Q: The target is the ascorbate-specific PTS system EIIA component from Atopobium minutum: MFKELVQADGVVVKEEADDWKEAVRHACAPLVAHGSVPCEYSDEVVKSVEELGPYIFLAPHIAMPHVQLDGKTDLDVAVLKLNHPVVYDDNHEAQLFVAFSARDGQSHIEMIQELATFLIKEKNVDALLKAKCESDIYQYIKTNG

The starting design is a 91-residue minibinder: NKKKKLKKKIDELIEEIEKEIERLGDINPNIDGTPFEDVIEFYKNLAEENEDKLEEIIEWLKDLLESLKDLVKKKEKEAKKEIKEEKKKKQ

The two are predicted to dock like this:
């Protein structure tokens, strides 16, 4: 699922982001461009994190921007890699932002499961963080995803 | 047996988190607890696939539980404050 869904234009490398909100907006931008989510999708993610706290920061270096918008989203995934970390607080930071959207509850769960399997492997996270450009990240995911 | 014990601890933490999500919804039904359920699903899959990382997953679940308890406490305080303000306006 993850390996097959990621598109070349869904992988973005940036030097940095001003804050975690900007990082979320950059991470979700390809999903908007693909027509998979409405244009306010990143605003909804930011609003959810402001309400509920930093649930998207799941493990060291990793955030998974996402929110369920009933009937308004399709199945998609995008990857933002920052060369410098963004810090939410003392316990939550990330350089790798894997944003996703899902069509329904089943595809939502399946995407989470696939991303967890890929992202828990330190080798995969290290490879993505060491990558210099979007093409290297894309090819790594297509080969190892 | 150490791995079995750690998996049992993970299950217990998840149950505690699920109870806190329920409390959050009881306090304010407009709060969507779905994001916390997604995080639980993420950690469940990690634990099933990575038996050498169970201690780390436990620490991440403890962090989530602590954050969620703080959120519930904050929302309870906000709810009490709103009730007081509504009573004053009716007076």
């Amino acid at each position: 699922m993850f390996k097959e869904l990621v598109q070349a234009d869904g992988v973005v490398v940036k030097e940095e982001a001003d804050d975690w909100k900007e990082a979320v907006r950059h991470a979700c931008a390809p999903l908007v461009a693909h027509g998979s989510v409405p244009c306010e999708y990143s605003d909804e993610v930011v609003k959810s994190v402001e309400e509920l706290g930093p649930y998207i920061f799941l493990a060291p270096h990793i955030a998974m921007p996402h929110v369920q918008l009933d009937g308004k989203t399709d199945l998609d995934v995008a990857v933002l890699k920052l060369n410098h970390p963004v810090v939410y607080d003392d316990n939550h930071e990330a350089q790798l932002f894997v944003a996703f959207s899902a069509r329904d509850g089943q595809s939502h769960i399946e995407m989470i499961q696939e991303l967890a399997t890929f992202l828990i492997k330190e080798k995969n996270v290290d490879a993505l963080l060491k990558a210099k450009c979007e093409s290297d990240i894309y090819q790594y995911i297509k080969t190892n995803g | 047996n150490k791995k079995k014990k750690l998996k049992k601890k993970i299950d217990e933490l998840i149950e505690e988190i699920e109870k806190e999500i329920e409390r959050l919804g009881d306090i304010n039904p407009n709060i969507d607890g779905t994001p916390f359920e997604d995080v639980i699903e993420f950690y469940k899959n990690l634990a099933e696939e990575n038996e050498d990382k169970l201690e780390e997953i436990i620490e991440w679940l403890k962090d989530l539980l602590e954050s969620l308890k703080d959120l519930v406490k904050k929302k309870e305080k906000e709810a009490k404050k709103e009730i007081k303000e509504e009573k004053k306006k009716k007076q």

Where do they meet?

A: Binder helix 2 lies across a hydrophobic target surface that includes Y55, L58, M64, I112, A116 and I120, bordered by polar H66, H108, Q113 and T117. Helix 3 adds further contacts. All structures and outcomes here are computed rather than measured, reflecting how a model rates each variant's interface. Each step starts from the best design so far, the reference.

Q: Binder D38 hydrogen-bonds to target H66 and H108 and touches I112. Would D38N be a predicted gain or loss for binding?

A: Neither one, so the reference stays. N38 keeps only the contact with target I112, which suggests the histidine bonds contribute little.

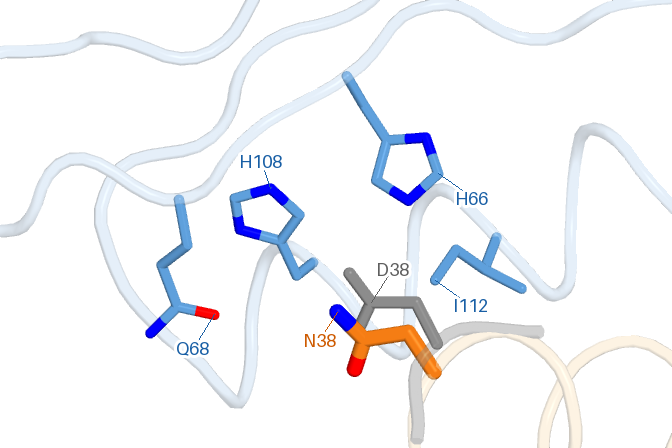
D38N beside target H66, Q68, H108 and I112, with the old side chain gray, the new one orange and target residues blue. Throughout, dashed lines are the polar contacts of just the one model drawn; the discussion ignores those that don't recur across predictions.

Q: Binder I31 grazes target E51 and L52, V39 touches Y55 and L58, and Y43 rests on L58, bonding to its backbone. I need predicted binding at least as good as the reference's. Does I31L with V39T and Y43D clear that bar?

A: No, it falls far short. The model cannot place this binder reliably. Polar groups facing target L58 may be responsible, but no replacement is isolated.

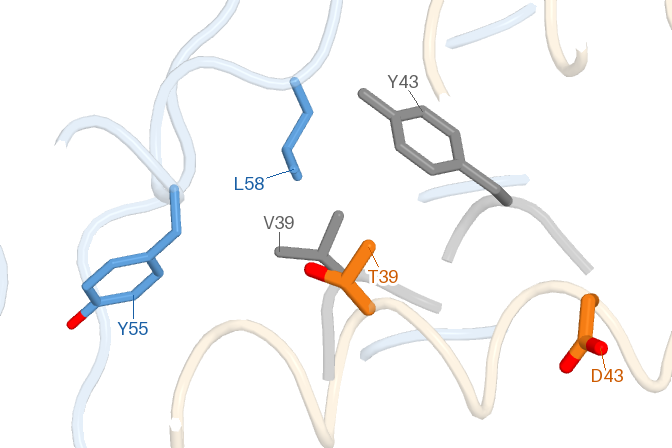
V39T and Y43D laid onto the earlier design's pose, near target Y55 and L58.

Q: Binder L46 touches target A116 and I120, loop residue N50 touches I120, and D70 has no steady partner. Do L46F, N50D and D70K together help or harm predicted binding?

A: They help, and all three enter the reference. F46 additionally reaches target L119, D50 stays against I120, and binder E49 picks up target T117. Broader hydrophobic coverage may contribute, though the credit belongs to the set.

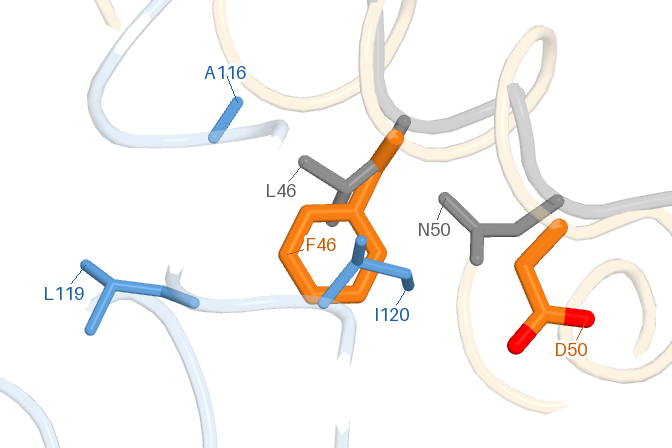
L46F and N50D with target A116, L119 and I120.

Q: Does Y43V, replacing the tyrosine on target L58, give tighter modelled binding than the reference?

A: No, much weaker. Valine makes no lasting contact, and binder N45 loses its hydrogen bonds to target Q113 and T117. Valine is probably too short to reach target L58, and its side chain cannot bond to that backbone.

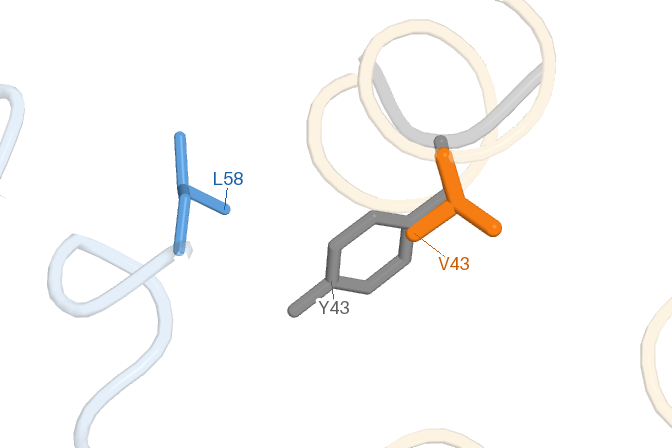
Y43V beside target L58.

Q: Binder N45 touches target A116 and hydrogen-bonds to T117 and the Q113 backbone. Would swapping the reference for the N45Q variant improve the prediction?

A: Yes, an improvement, and it is carried forward. Q45 gives up the backbone bond but keeps the other contacts, while binder F42 now reaches target L119. The longer amide may let the helix settle more comfortably.

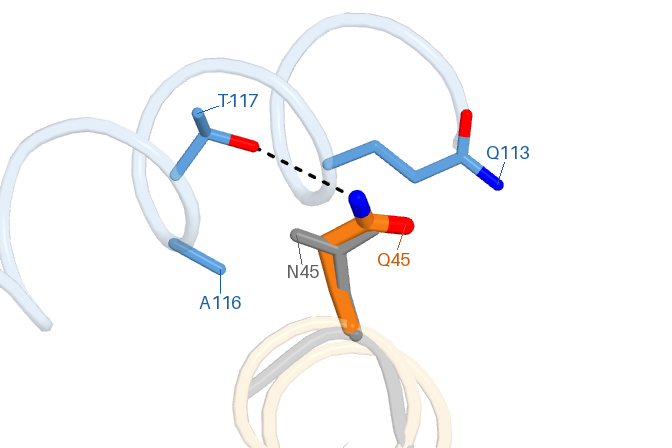
N45Q with target Q113, A116 and T117.

Q: Binder F42 sits among target L58, M64, I112, A116 and L119. F46 covers target A116, L119 and I120, and E49 touches T117. Would F42A, F46H and E49L be a predicted gain or loss?

A: A large loss. A42 touches only target I112, H46 just brushes T117, and L49 has no stable contact. Stripping packing from neighboring helical turns at once probably leaves the hydrophobic patch poorly covered.

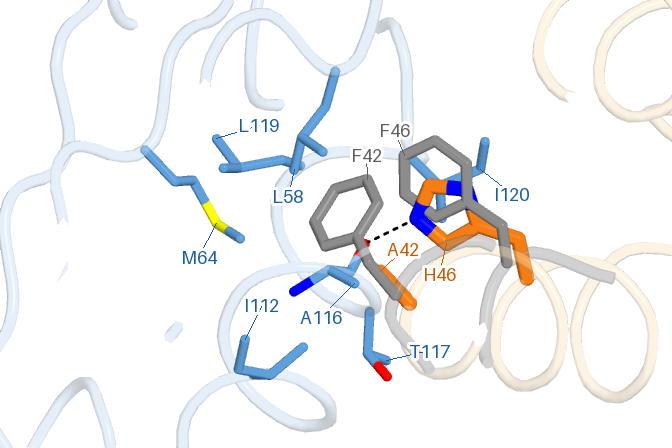
F42A and F46H with target L58, M64, I112, A116, T117, L119 and I120.

Q: Binder D38 bonds to target H66 and H108, Q45 to T117, and K53 touches I120 and forms a salt bridge with E122. Is D38L with Q45R and K53R expected to be at least as good as the reference?

A: Yes, it matches the reference without displacing it. L38 lies against target H108, I109 and I112, R45 bonds to Q113 and T117, and R53 keeps the bridge while bonding to the I120 backbone. Packing lost elsewhere along helix 2 may offset these additions.

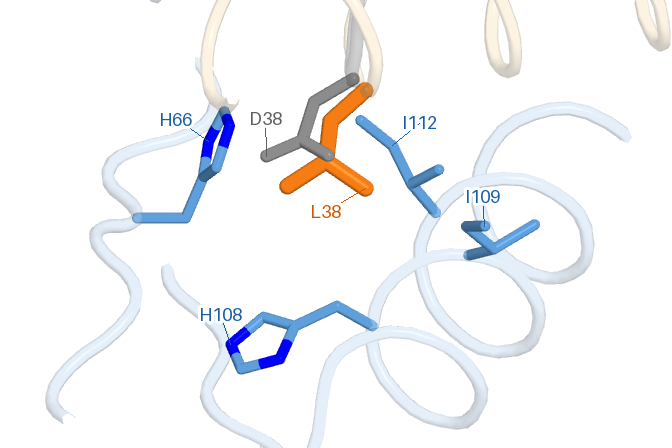
D38L with target H66, H108, I109 and I112.

Q: Binder D50 touches target I120, K53 pairs with E122, and D63 bonds to H92. Plainly, do D50M, K53R and D63L help or harm computed binding?

A: Neither, really, so none is kept. M50 stays on target I120, R53 again adds its backbone bond, and L63 meets target N91. Extra hydrophobicity at these positions seems to offer little.

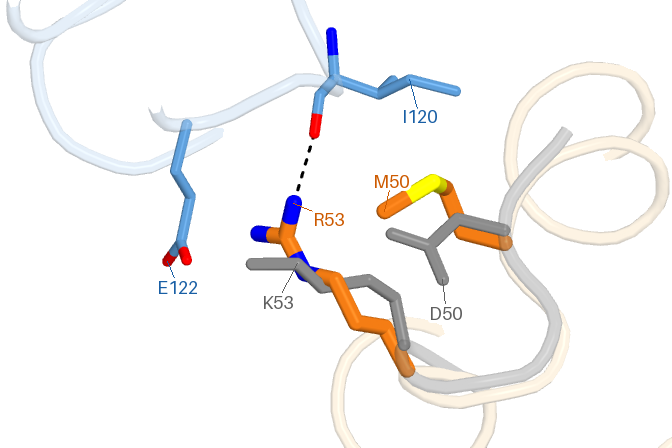
K53R and D50M with target I120 and E122.

Q: Binder G25, in helix 1, has no regular target contact. Is the G25K variant predicted to bind more tightly?

A: No, just as tightly, and the reference stands. Lysine finds no partner either, presumably because it lies too far from the target.

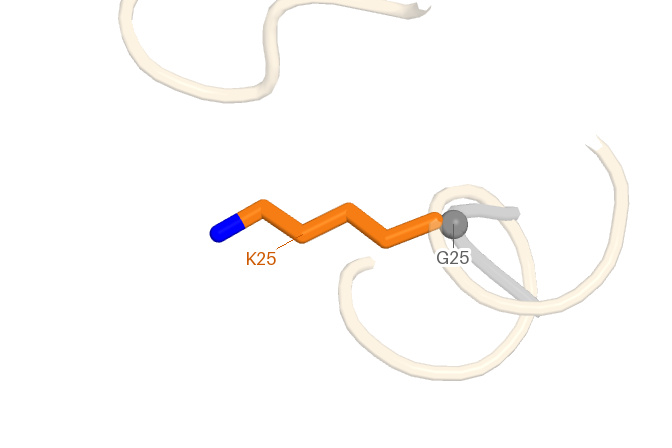
G25K, with no target residue close enough to be drawn.

Q: Binder F46 covers target A116, L119 and I120. Would switching to F46Q improve predicted binding?

A: Yes, an improvement, and this becomes the reference. Q46 loses target L119 but still touches A116 and I120 and hydrogen-bonds to the A116 backbone. Binder W60 also regains target I120. Glutamine probably suits this spot because its methylenes pack while its amide finds a backbone partner.

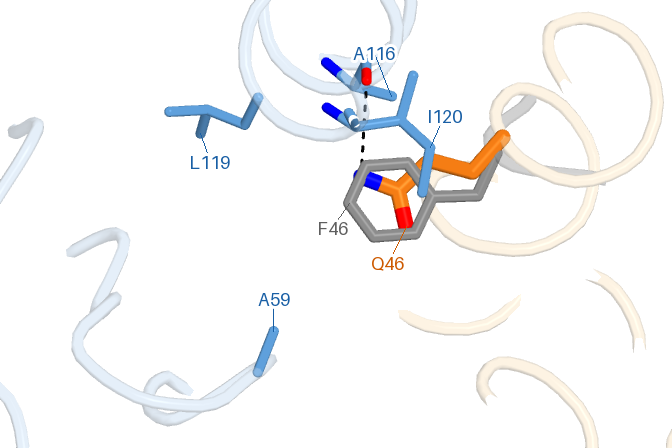
F46Q with target A59, A116, L119 and I120.

Q: Binder D38 bonds to target H66 and H108, E41 bonds to Q113 and touches I109 and I112, and Y43 holds L58. Would D38F, E41R and Y43W be a modelled gain or loss?

A: A large loss. F38 contacts target H108, I109 and I112, R41 retains only I109, and W43 keeps the L58 backbone bond without the packing. Weakening several attachments together may explain it, but no single replacement can be blamed.

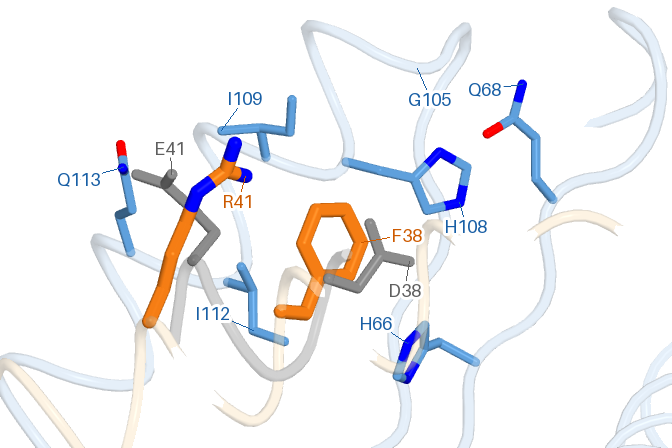
D38F and E41R with target H66, Q68, H108, I109, I112 and Q113.

Q: Binder V39 touches target Y55 and L58, Q45 bonds to T117, and L71 touches L52. Does V39I with Q45R and L71F at least equal the reference in prediction?

A: No, it falls short. All three positions keep their partners, and F71 adds target E51, so the contacts do not explain the drop.

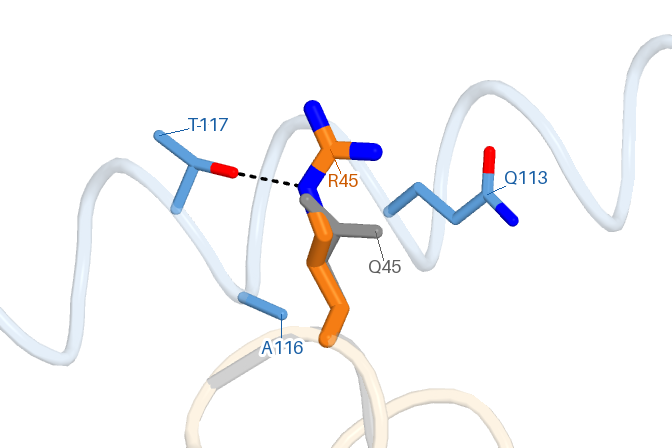
Q45R with target Q113, A116 and T117.

Q: Binder F42 occupies the hydrophobic patch, while K53 and K75 form salt bridges with target E122 and E51. Do F42L, K53N and K75Y help or harm expected binding?

A: They harm it greatly. L42 keeps target L58, M64 and A116, N53 touches only I120, and Y75 skims E51. Both salt bridges vanish, which may matter, though their effect cannot be separated from the change in packing.

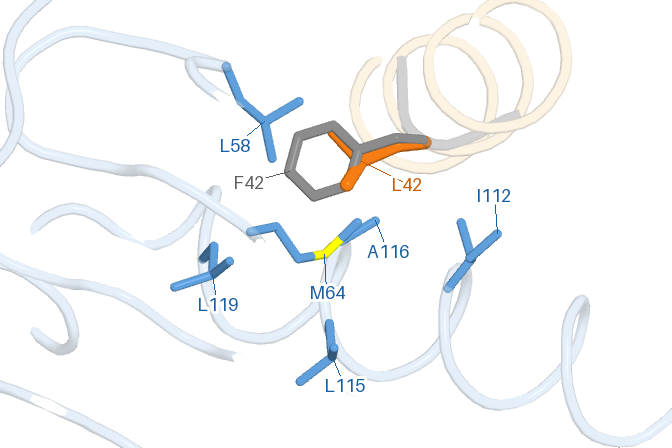
F42L with target L58, M64, I112, L115, A116 and L119.

Q: F42V alone removes the ring from target L58, M64, I112, A116 and L119. Is that variant modelled to bind more tightly than the reference?

A: No, about as tightly, so F42 stays. V42 touches only target A116, and the contacts do not explain why that costs so little. It does caution against blaming position 42 alone for the earlier combined losses.

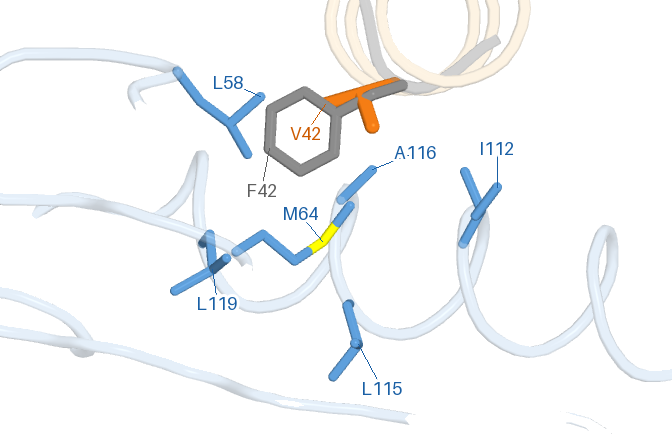
F42V with target L58, M64, I112, L115, A116 and L119.

Q: Binder D63, in helix 3, hydrogen-bonds to target H92. Would adopting D63Q improve the prediction?

A: No, it is a lateral change and is not kept. Q63 has no persistent contact, suggesting that this bond is dispensable.

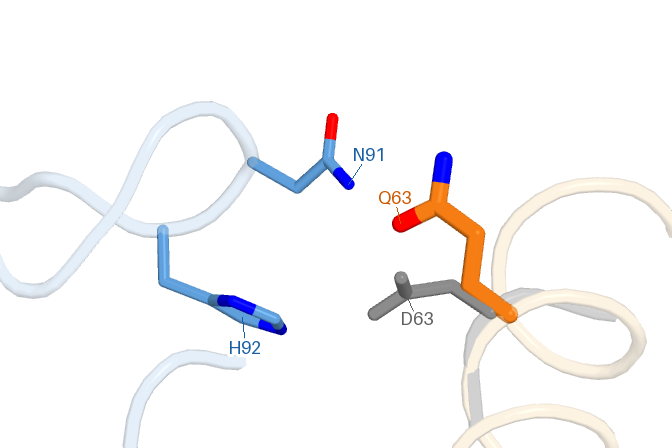
D63Q near target N91 and H92.

Q: Binder Y43 holds target L58, Q45 bonds to T117, and K75 pairs with E51. Would Y43W, Q45T and K75N be a predicted gain or loss?

A: Neither one, and the reference is unchanged. W43 both packs against target L58 and bonds to its backbone, T45 loses the T117 bond, and N75 loses the salt bridge. Tryptophan can apparently fill tyrosine's role, and new contacts from binder T34 and W60 to target Q68 and L58 may offset the losses.

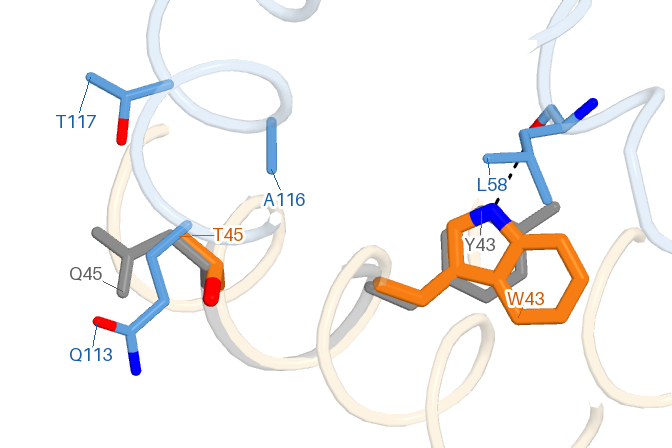
Q45T and Y43W with target L58, Q113, A116 and T117.

Q: Which design comes out best overall?

A: The one carrying N45Q, L46Q, N50D and D70K, whose predicted binding is far better than the start's, with a confidently modelled interface: NKKKKLKKKIDELIEEIEKEIERLGDINPNIDGTPFEDVIEFYKQQAEEDEDKLEEIIEWLKDLLESLKKLVKKKEKEAKKEIKEEKKKKQ

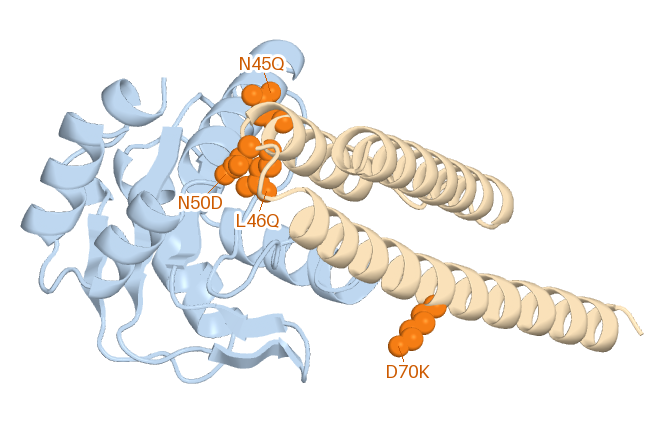
The whole final complex, with the target pale blue, the binder pale orange and side chains that differ from the start as orange spheres.

Q: What does this target want from a binder?

A: The predictions favor a helix that covers the hydrophobic patch and hydrogen-bonds to the backbone beside it. At binder position 43, that means a large aromatic hydrogen-bond donor against target L58. At 45 and 46, they favor glutamines, which combine packing with bonds to target T117 and the A116 backbone.

Binder F42 packs widely, though valine is tolerated there, and the hydrogen bonds from D38 and D63 appear optional. Binder V39, E41 and a positive residue at 53 facing target E122 seem worth retaining, although that evidence comes from combined replacements. The predictions argue against a short side chain at 43, and against giving up several neighboring contacts at once.